A binder at this site on the lipoprotein-anchoring transpeptidase ErfK/SrfK from Chitinivorax faces a mixed chemical problem. Loops rich in glycine, arginine and aromatic residues present bare backbone, positive charge and flat rings, while a nearby helix presents small nonpolar side chains. Here a 65-residue minibinder had to cover both surfaces. Structures were computed, not measured, as was each verdict on whether a swap helped binding, hurt it or left it unchanged.

Target sequence: MLTNTLKWLLLWTAPAMAAPDDWVRIDTGQQVLTVLSAQGEIRAQFADISIGRGGVTKVHYRGDHTTPLGEFHIVAIRRPHRYDAFYALDYPQPAHAALALADGKIQPATQARIARTKPFSLPPTDTPLGGGIGIHGIGRGSLAVHQAFNWTNGCVALTNAQLHELGHYIGVGTRVVIQE

Starting binder: QEPDHQAFNPSKEDLEELKNYFTEKFVKKFGKEVEEEAKKFLSQAKNPYELMELVDEFLNKLLSQ

Predicted complex (target, then binder):
């Protein structure tokens, strides 16, 4: 309680600040990441992003190398990272757990564990849905390979330069939508 | 928090899957005629990180014509 209350007060919770309402849209078909204002203004746009080698999915399962569709928030930022920096997303969401339950891939207790994750918190990563989905750079990797092929295990990769510029717009709490 | 990174974090068990994946991607990008050369080139990899270096090398070879 105190941490959440003080976080709100200390962060200003300045009403109507455009930066807190900026959000990220990842179009996996066109492989473009766009930063948008709440009113739909494009703040930045980055082409030639890379996704999971398995393509996109409605539900990512541990080891399937797919990028999950959905709405997420950034819950942690990790620097240094072998891929430059890592912006962690809160995958899986309750909607993913509901689909996994319907598919017979998890038990009701597992679905409930995921569904009761606090907002802006990392969900359990020890379920069949795994975790560790985020946005990161290429680190010391090949730019040519990045531009030519999808190469991740499910994360969204940008060039290091693109990730640096993206970092001016995003932070913990930023909404990220991954769509087709 | 290394255990379930969905960045590129391949194990030894992933090596053959990665060879097949990138061979398929070379064929898609450059045509069927590169398939046998891609397979031969990538077969040199002893681990997934060495494979990624070979993918880069072969890609640059093909792009340079």
């Amino acid at each position: 309680m105190l941490t959440n209350t003080l976080k709100w007060l200390l962060l200003w919770t300045a009403p109507a600040m455009a930066a807190p309402d900026d959000w990220v849209r990842i179009d996996t078909g066109q492989q473009v990441l766009t930063v948008l204002s709440a009113q739909g203004e494009i703040r930045a746009q980055f082409a030639d992003i890379s996704i999971g080698r398995g393509g996109v999915t409605k539900v990512h399962y541990r080891g399937d190398h797919t990028t999950p569709l959905g709405e997420f928030h950034i819950v942690a930022i990790r620097r240094p990272h072998r891929y430059d920096a890592f912006y962690a997303l809160d995958y899986p969401q309750p909607a993913h757990a509901a689909l996994a339950l319907a598919d017979g891939k998890i038990q009701p207790a597992t679905q409930a564990r995921i569904a009761r994750t606090k907002p802006f918190s990392l969900p359990p990563t020890d379920t069949p849905l795994g975790g560790g989905i985020g946005i990161h750079g290429i680190g010391r990797g090949s730019l040519a390979v990045h531009q030519a092929f999808n190469w991740t295990n499910g994360c969204v990769a940008l060039t290091n330069a693109q990730l640096h510029e993206l970092g001016h717009y995003i932070g913990v709490g930023t909404r990220v939508v991954i769509q087709e | 928090q290394e255990p379930d990174h969905q960045a590129f974090n391949p194990s030894k068990e992933d090596l053959e899957e990665l060879k097949n994946y990138f061979t398929e991607k070379f064929v898609k990008k450059f045509g069927k005629e590169v398939e046998e050369e891609a397979k031969k080139f990538l077969s040199q990899a002893k681990n997934p990180y060495e494979l990624m270096e070979l993918v880069d090398e072969f890609l640059n070879k093909l792009l340079s014509q």

In the starting design, the binder's N-terminal loop ran along the target's G131–I133 and N153–C155, and its first and third helices met the target's R53 and S142–F149. Each trial was made on the incumbent, the best design so far.

Trial 1 was D4Q/D56M. Binder D4 had grazed the target's R62, G131 and G132, while D56, in the third helix, hydrogen-bonded to target S142 and lay against V145. By the model, the variant was far less likely to bind. Q4 remained peripheral, and M56 touched S142 without the hydrogen bond or the V145 contact. Those losses may explain the result, though the swaps were not separated.

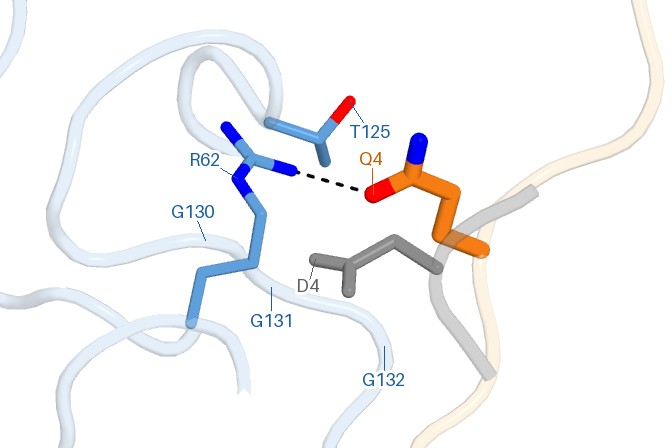
D4Q near target R62, T125 and G130–G132, with the old side chain gray, the new one orange and target residues blue. In every panel, a dashed line is a polar contact in that particular model; the text follows the consensus of the predictions, so the two can differ.

Trial 2 tried A7R/Y21Q. The binder's loop residue A7 had nestled against target Y83 and H136, its backbone bonded to N153. Y21, in the first helix, rested on target R53 and hydrogen-bonded to the N150 backbone. Binding became far less likely in the model. No reliable pose emerged, so neither swap could be singled out.

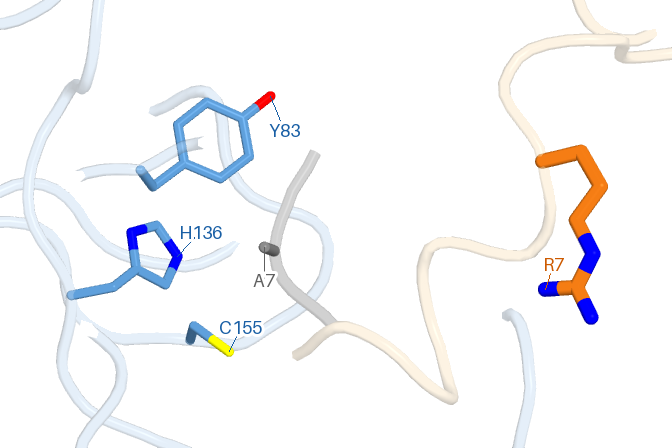
A7R laid onto the earlier pose, beside target Y83, H136 and C155.

Trial 3, F8P, replaced a binder loop residue whose ring met target Y83 and W151 and whose backbone bonded to Y83. The model rated it far less likely to bind. The pose moved, P8 found no stable contact, and neighbouring A7 lost its hold. Proline lacks both an aromatic ring and a backbone NH, and either absence could have unseated the loop.

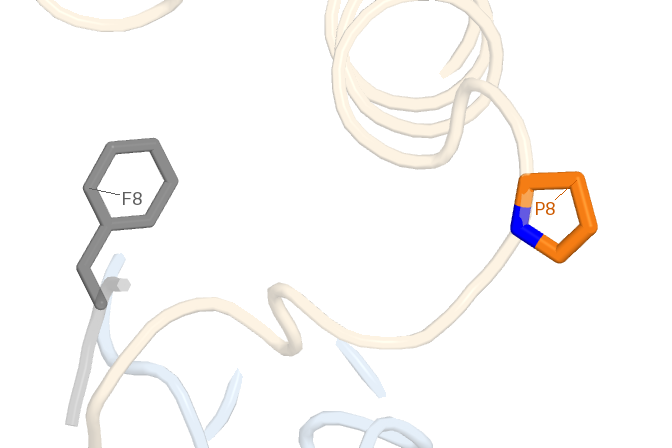
F8P with the old binder laid onto the new pose, where no target residue is close enough to draw.

Trial 4 combined Y21F/D56G, changing the binder's hydrogen-bonding partners for target N150 and S142. The pair was judged far less likely to bind. F21 still rested on target R53, but both hydrogen bonds vanished, and G56 only skimmed S142 and V145. Glycine may also have weakened the helix.

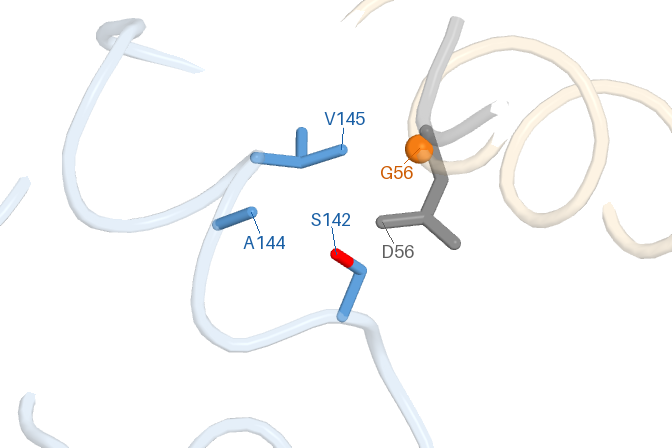
D56G facing target S142, A144 and V145.

Trial 5 made Y21F alone, removing just the hydroxyl that had reached the target's N150 backbone. This too was far less likely to bind, by the model. The ring stayed on target R53, but binder V55 and D56 lost contact with target F149 and V145, respectively. The hydroxyl probably helped position the helical body, and its loss was enough to account for trial 4.

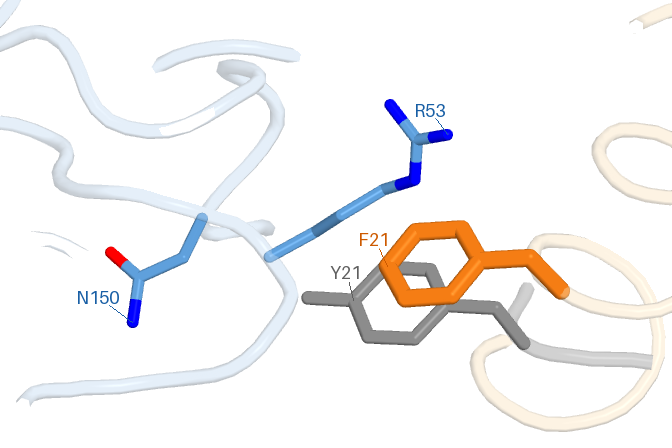
Y21F beside target R53 and N150.

Trial 6, A7G/F8V, shrank the binder residues that had covered target Y83, H136 and W151. The modelled likelihood of binding fell. Both new residues merely brushed target N153, suggesting that together they offered too little surface to seat the loop.

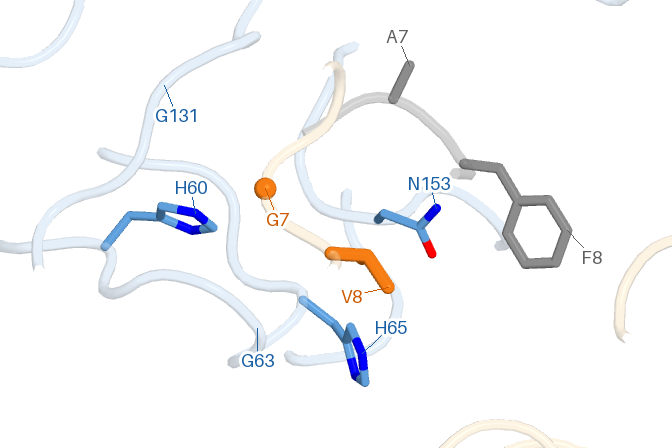
A7G/F8V with the old binder laid onto the new pose, near target H60, G63, H65, G131 and N153.

Trial 7, F26Y, added a hydroxyl to a first-helix ring that lay against target F149. The variant came out less likely to bind in the model. Y26 kept that contact, but binder V55 slipped off F149, perhaps because the hydroxyl disturbed the nonpolar cluster.

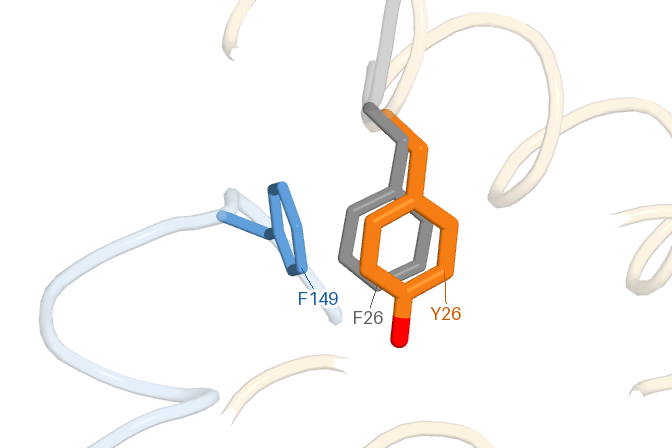
F26Y against target F149.

Trial 8 paired L18Q/D56R. Binder L18 had leaned on target R53 from the first helix, and D56 on S142 and V145. The model found binding far less likely. It gave no dependable pose, leaving open whether the lost leucine, the reversed charge or both were responsible.

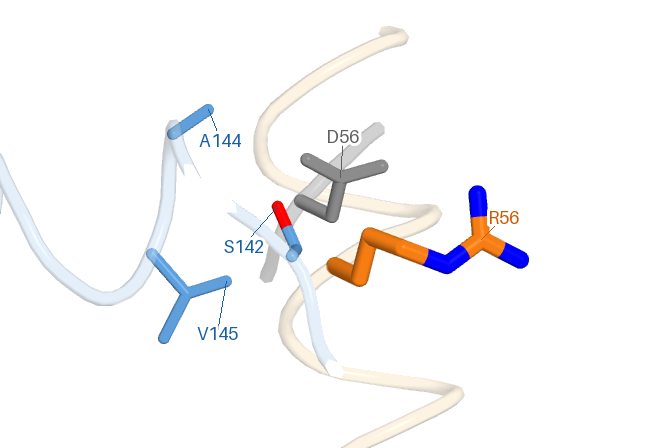
D56R near target S142, A144 and V145.

Trial 9 introduced H5E/S11A in the binder's loop. H5 had only grazed target G132 and N153, and S11 had no lasting contact. By the model, this design was more likely to bind, and it became the incumbent. E5 formed a salt bridge with target R62, while binder E13 gained a salt bridge with target R53 and a hydrogen bond to N153. Matching acids to arginines plausibly outweighed the loss of A7's bond to N153 and F8's packing on Y83. A11 made no steady contact, but an indirect contribution could not be excluded.

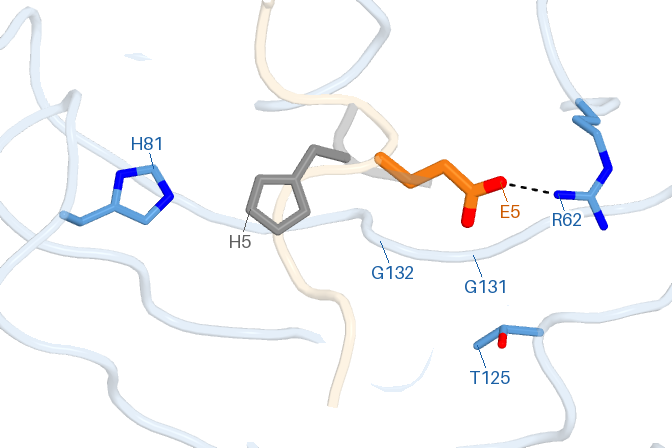
H5E among target R62, H81, T125, G131 and G132.

Trial 10, L59W, enlarged a third-helix residue that fitted among target A144, V145, A148 and F149. Its predicted chance of binding dropped sharply. W59 retained only A148 and F149, although binder K29 gained a bond to the A148 backbone. The indole was probably too bulky to settle where leucine had.

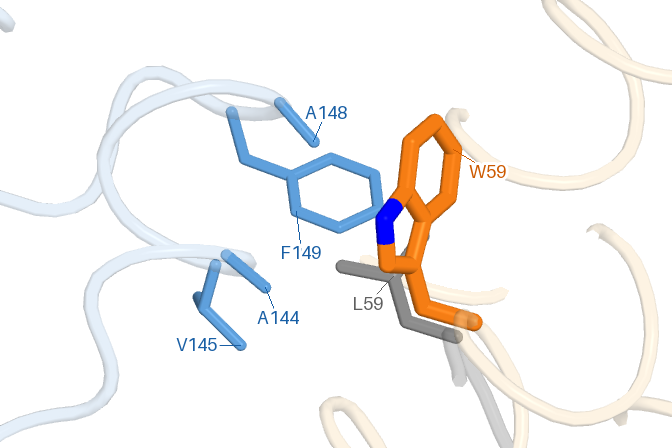
L59W over target A144, V145, A148 and F149.

Trial 11 tested Q6R/N9D in the loop. Binder Q6 had touched target H60, G132 and I133 and hydrogen-bonded to the G131, N153 and G154 backbones, while N9 brushed R82 and N153. The model found binding about as likely as before, so the incumbent stayed. D9 made a salt bridge with target R82, but R6 brought positive charge near R62 and lost the bonds to N153 and G154. These effects may have cancelled.

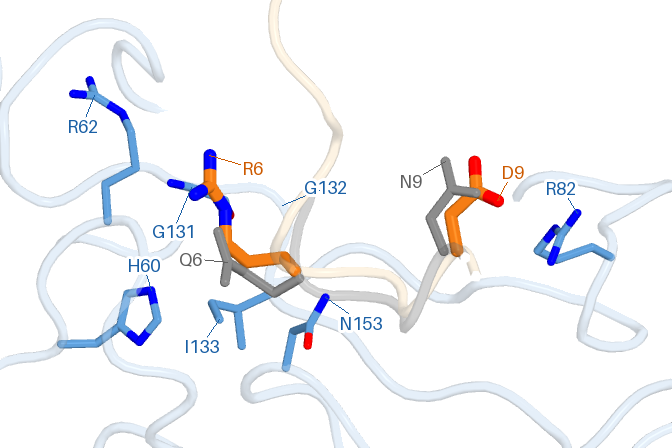
Q6R/N9D among target H60, R62, R82, G131–I133 and N153.

Trial 12 was E13M/V55I. The binder's loop residue E13 had engaged target R53 and N153, and V55, in the third helix, touched V145 and F149. Binding was computed to be far less likely. M13 lost the salt bridge and hydrogen bond, and I55 lost F149, so either swap could have been costly.

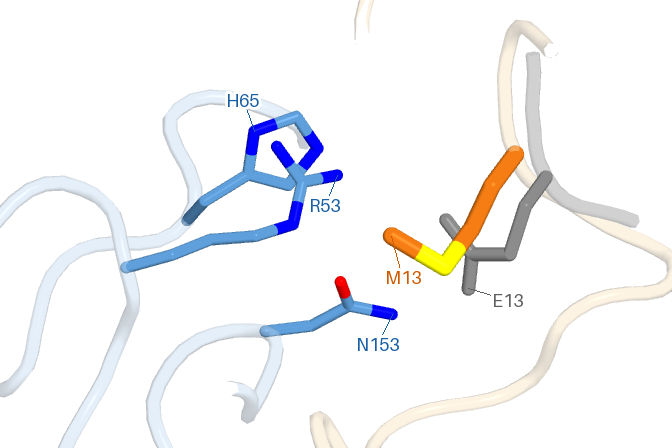
E13M near target R53, H65 and N153.

Trial 13, D56P, changed only the binder aspartate that bonded to target S142 and touched V145. The result was less likely to bind, according to the model. P56 touched both residues but made no hydrogen bond, and binder V55 left target F149. The missing bond, or proline's strain on the helix, could explain the decline.

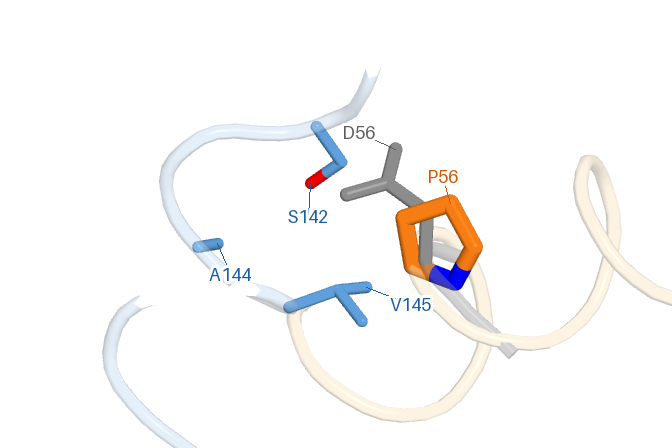
D56P facing target S142, A144 and V145.

Trial 14, Q6G, removed the binder side chain that had touched target H60, G132 and I133 and bonded to G131. The model judged it more likely to bind, making it the incumbent. G6 kept the backbone bonds to target N153 and G154 and added G132 and C155. Binder Q1 reached target R62 and D126, and D4 formed a salt bridge with R82. Glycine's small size and flexibility apparently let the loop lie closer, backbone to backbone.

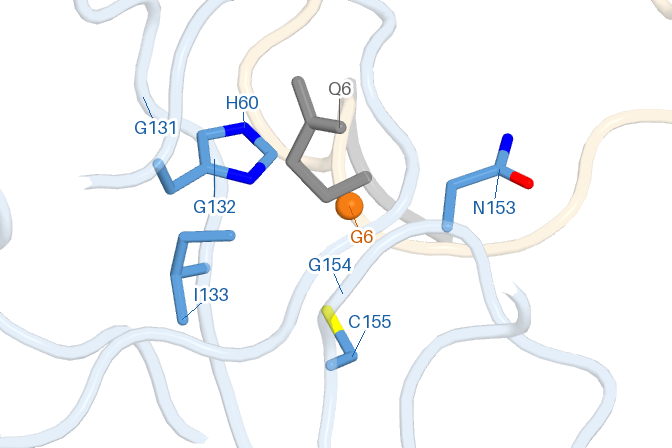
Q6G between target H60, G131–I133 and N153–C155.

Trial 15 revisited F26Y, at the binder ring resting on target F149, on the new incumbent. This time the modelled likelihood of binding hardly changed, and the swap was not kept. Y26 touched F149 without displacing binder V55, suggesting that the hydroxyl's cost depended on the rest of the design.

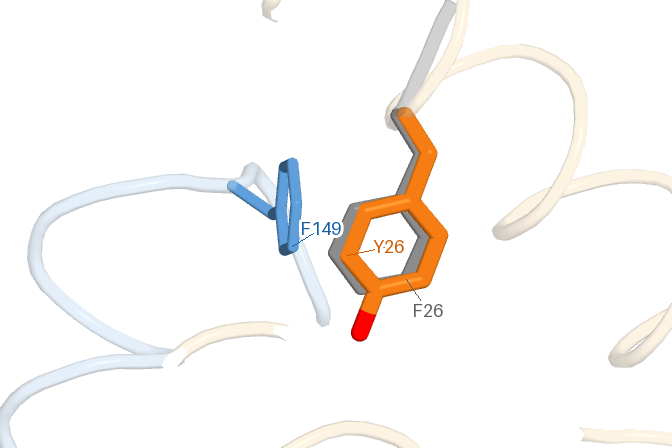
F26Y beside target F149.

Trial 16 made E17D/F22R in the first helix, where E17 had formed a salt bridge with target R53 and F22 touched F149. By the model, it was less likely to bind. D17, presumably too short, lost its bridge, and R22 merely brushed target W151. Binder L18 also left R53 and Y21 lost its bond to N150, a wider loosening attributable to neither swap alone.

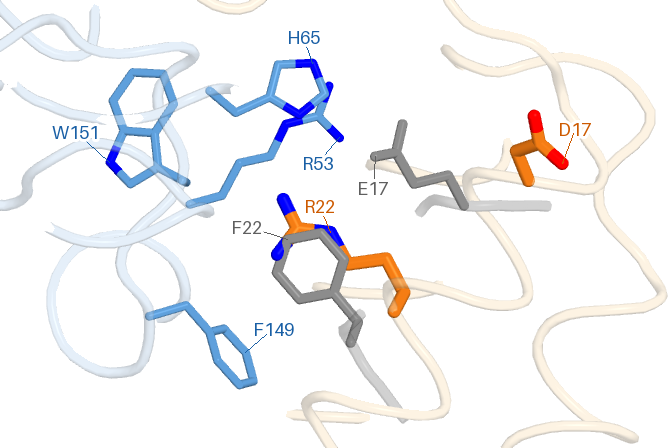
F22R/E17D near target R53, H65, F149 and W151.

Trial 17, A7I, enlarged the binder loop residue that now touched target Y83 and bonded through its backbone to R82 and N153. The model considered it about equally likely to bind, and the incumbent stood. I7 contacted target H81, Y83 and F86 but gave up those backbone bonds. Binder E5 gained hydrogen bonds while Q1 and D4 lost some, suggesting an even trade.

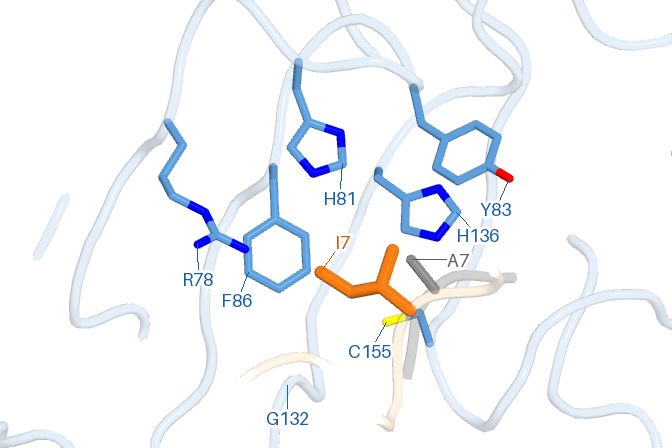
A7I among target R78, H81, Y83, F86, G132, H136 and C155.

The best design came from trial 14 and carried H5E/Q6G/S11A. By the model, it was far more likely to bind than the start, and its predicted interface was confident.

Final binder: QEPDEGAFNPAKEDLEELKNYFTEKFVKKFGKEVEEEAKKFLSQAKNPYELMELVDEFLNKLLSQ

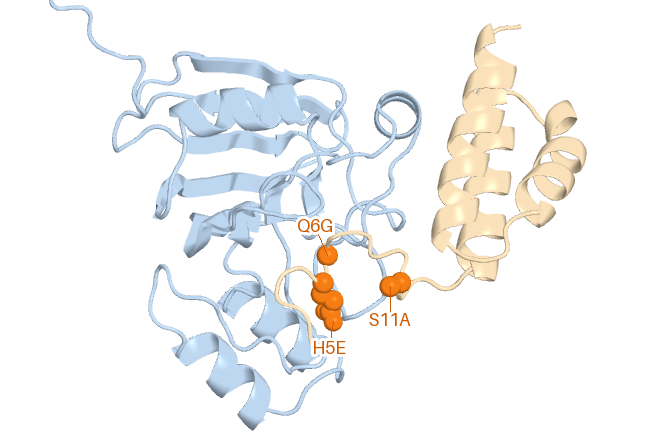
The final complex, with the target pale blue, the binder pale orange and side chains that differ from the start as orange spheres.

The predictions favor a binder loop that pairs closely with the target's G132 and N153–C155 backbone, with glycine at binder position 6. Alanine or isoleucine suited position 7, and phenylalanine suited position 8, near target W151. Acids at binder positions 4, 5, 13 and 17 matched the target's R82, R62 and R53, though their individual contributions were not isolated.

On the helices, the predictions favor tyrosine at binder position 21, with its ring on target R53 and its hydroxyl at N150, and aspartate at 56 for target S142. The target's A144–F149 patch was best served by binder F22, F26, V55 and L59. They argue against removing the hydroxyl at 21, placing proline at 8 or 56, shrinking 7 and 8 together, or putting a side chain as bulky as tryptophan at 59.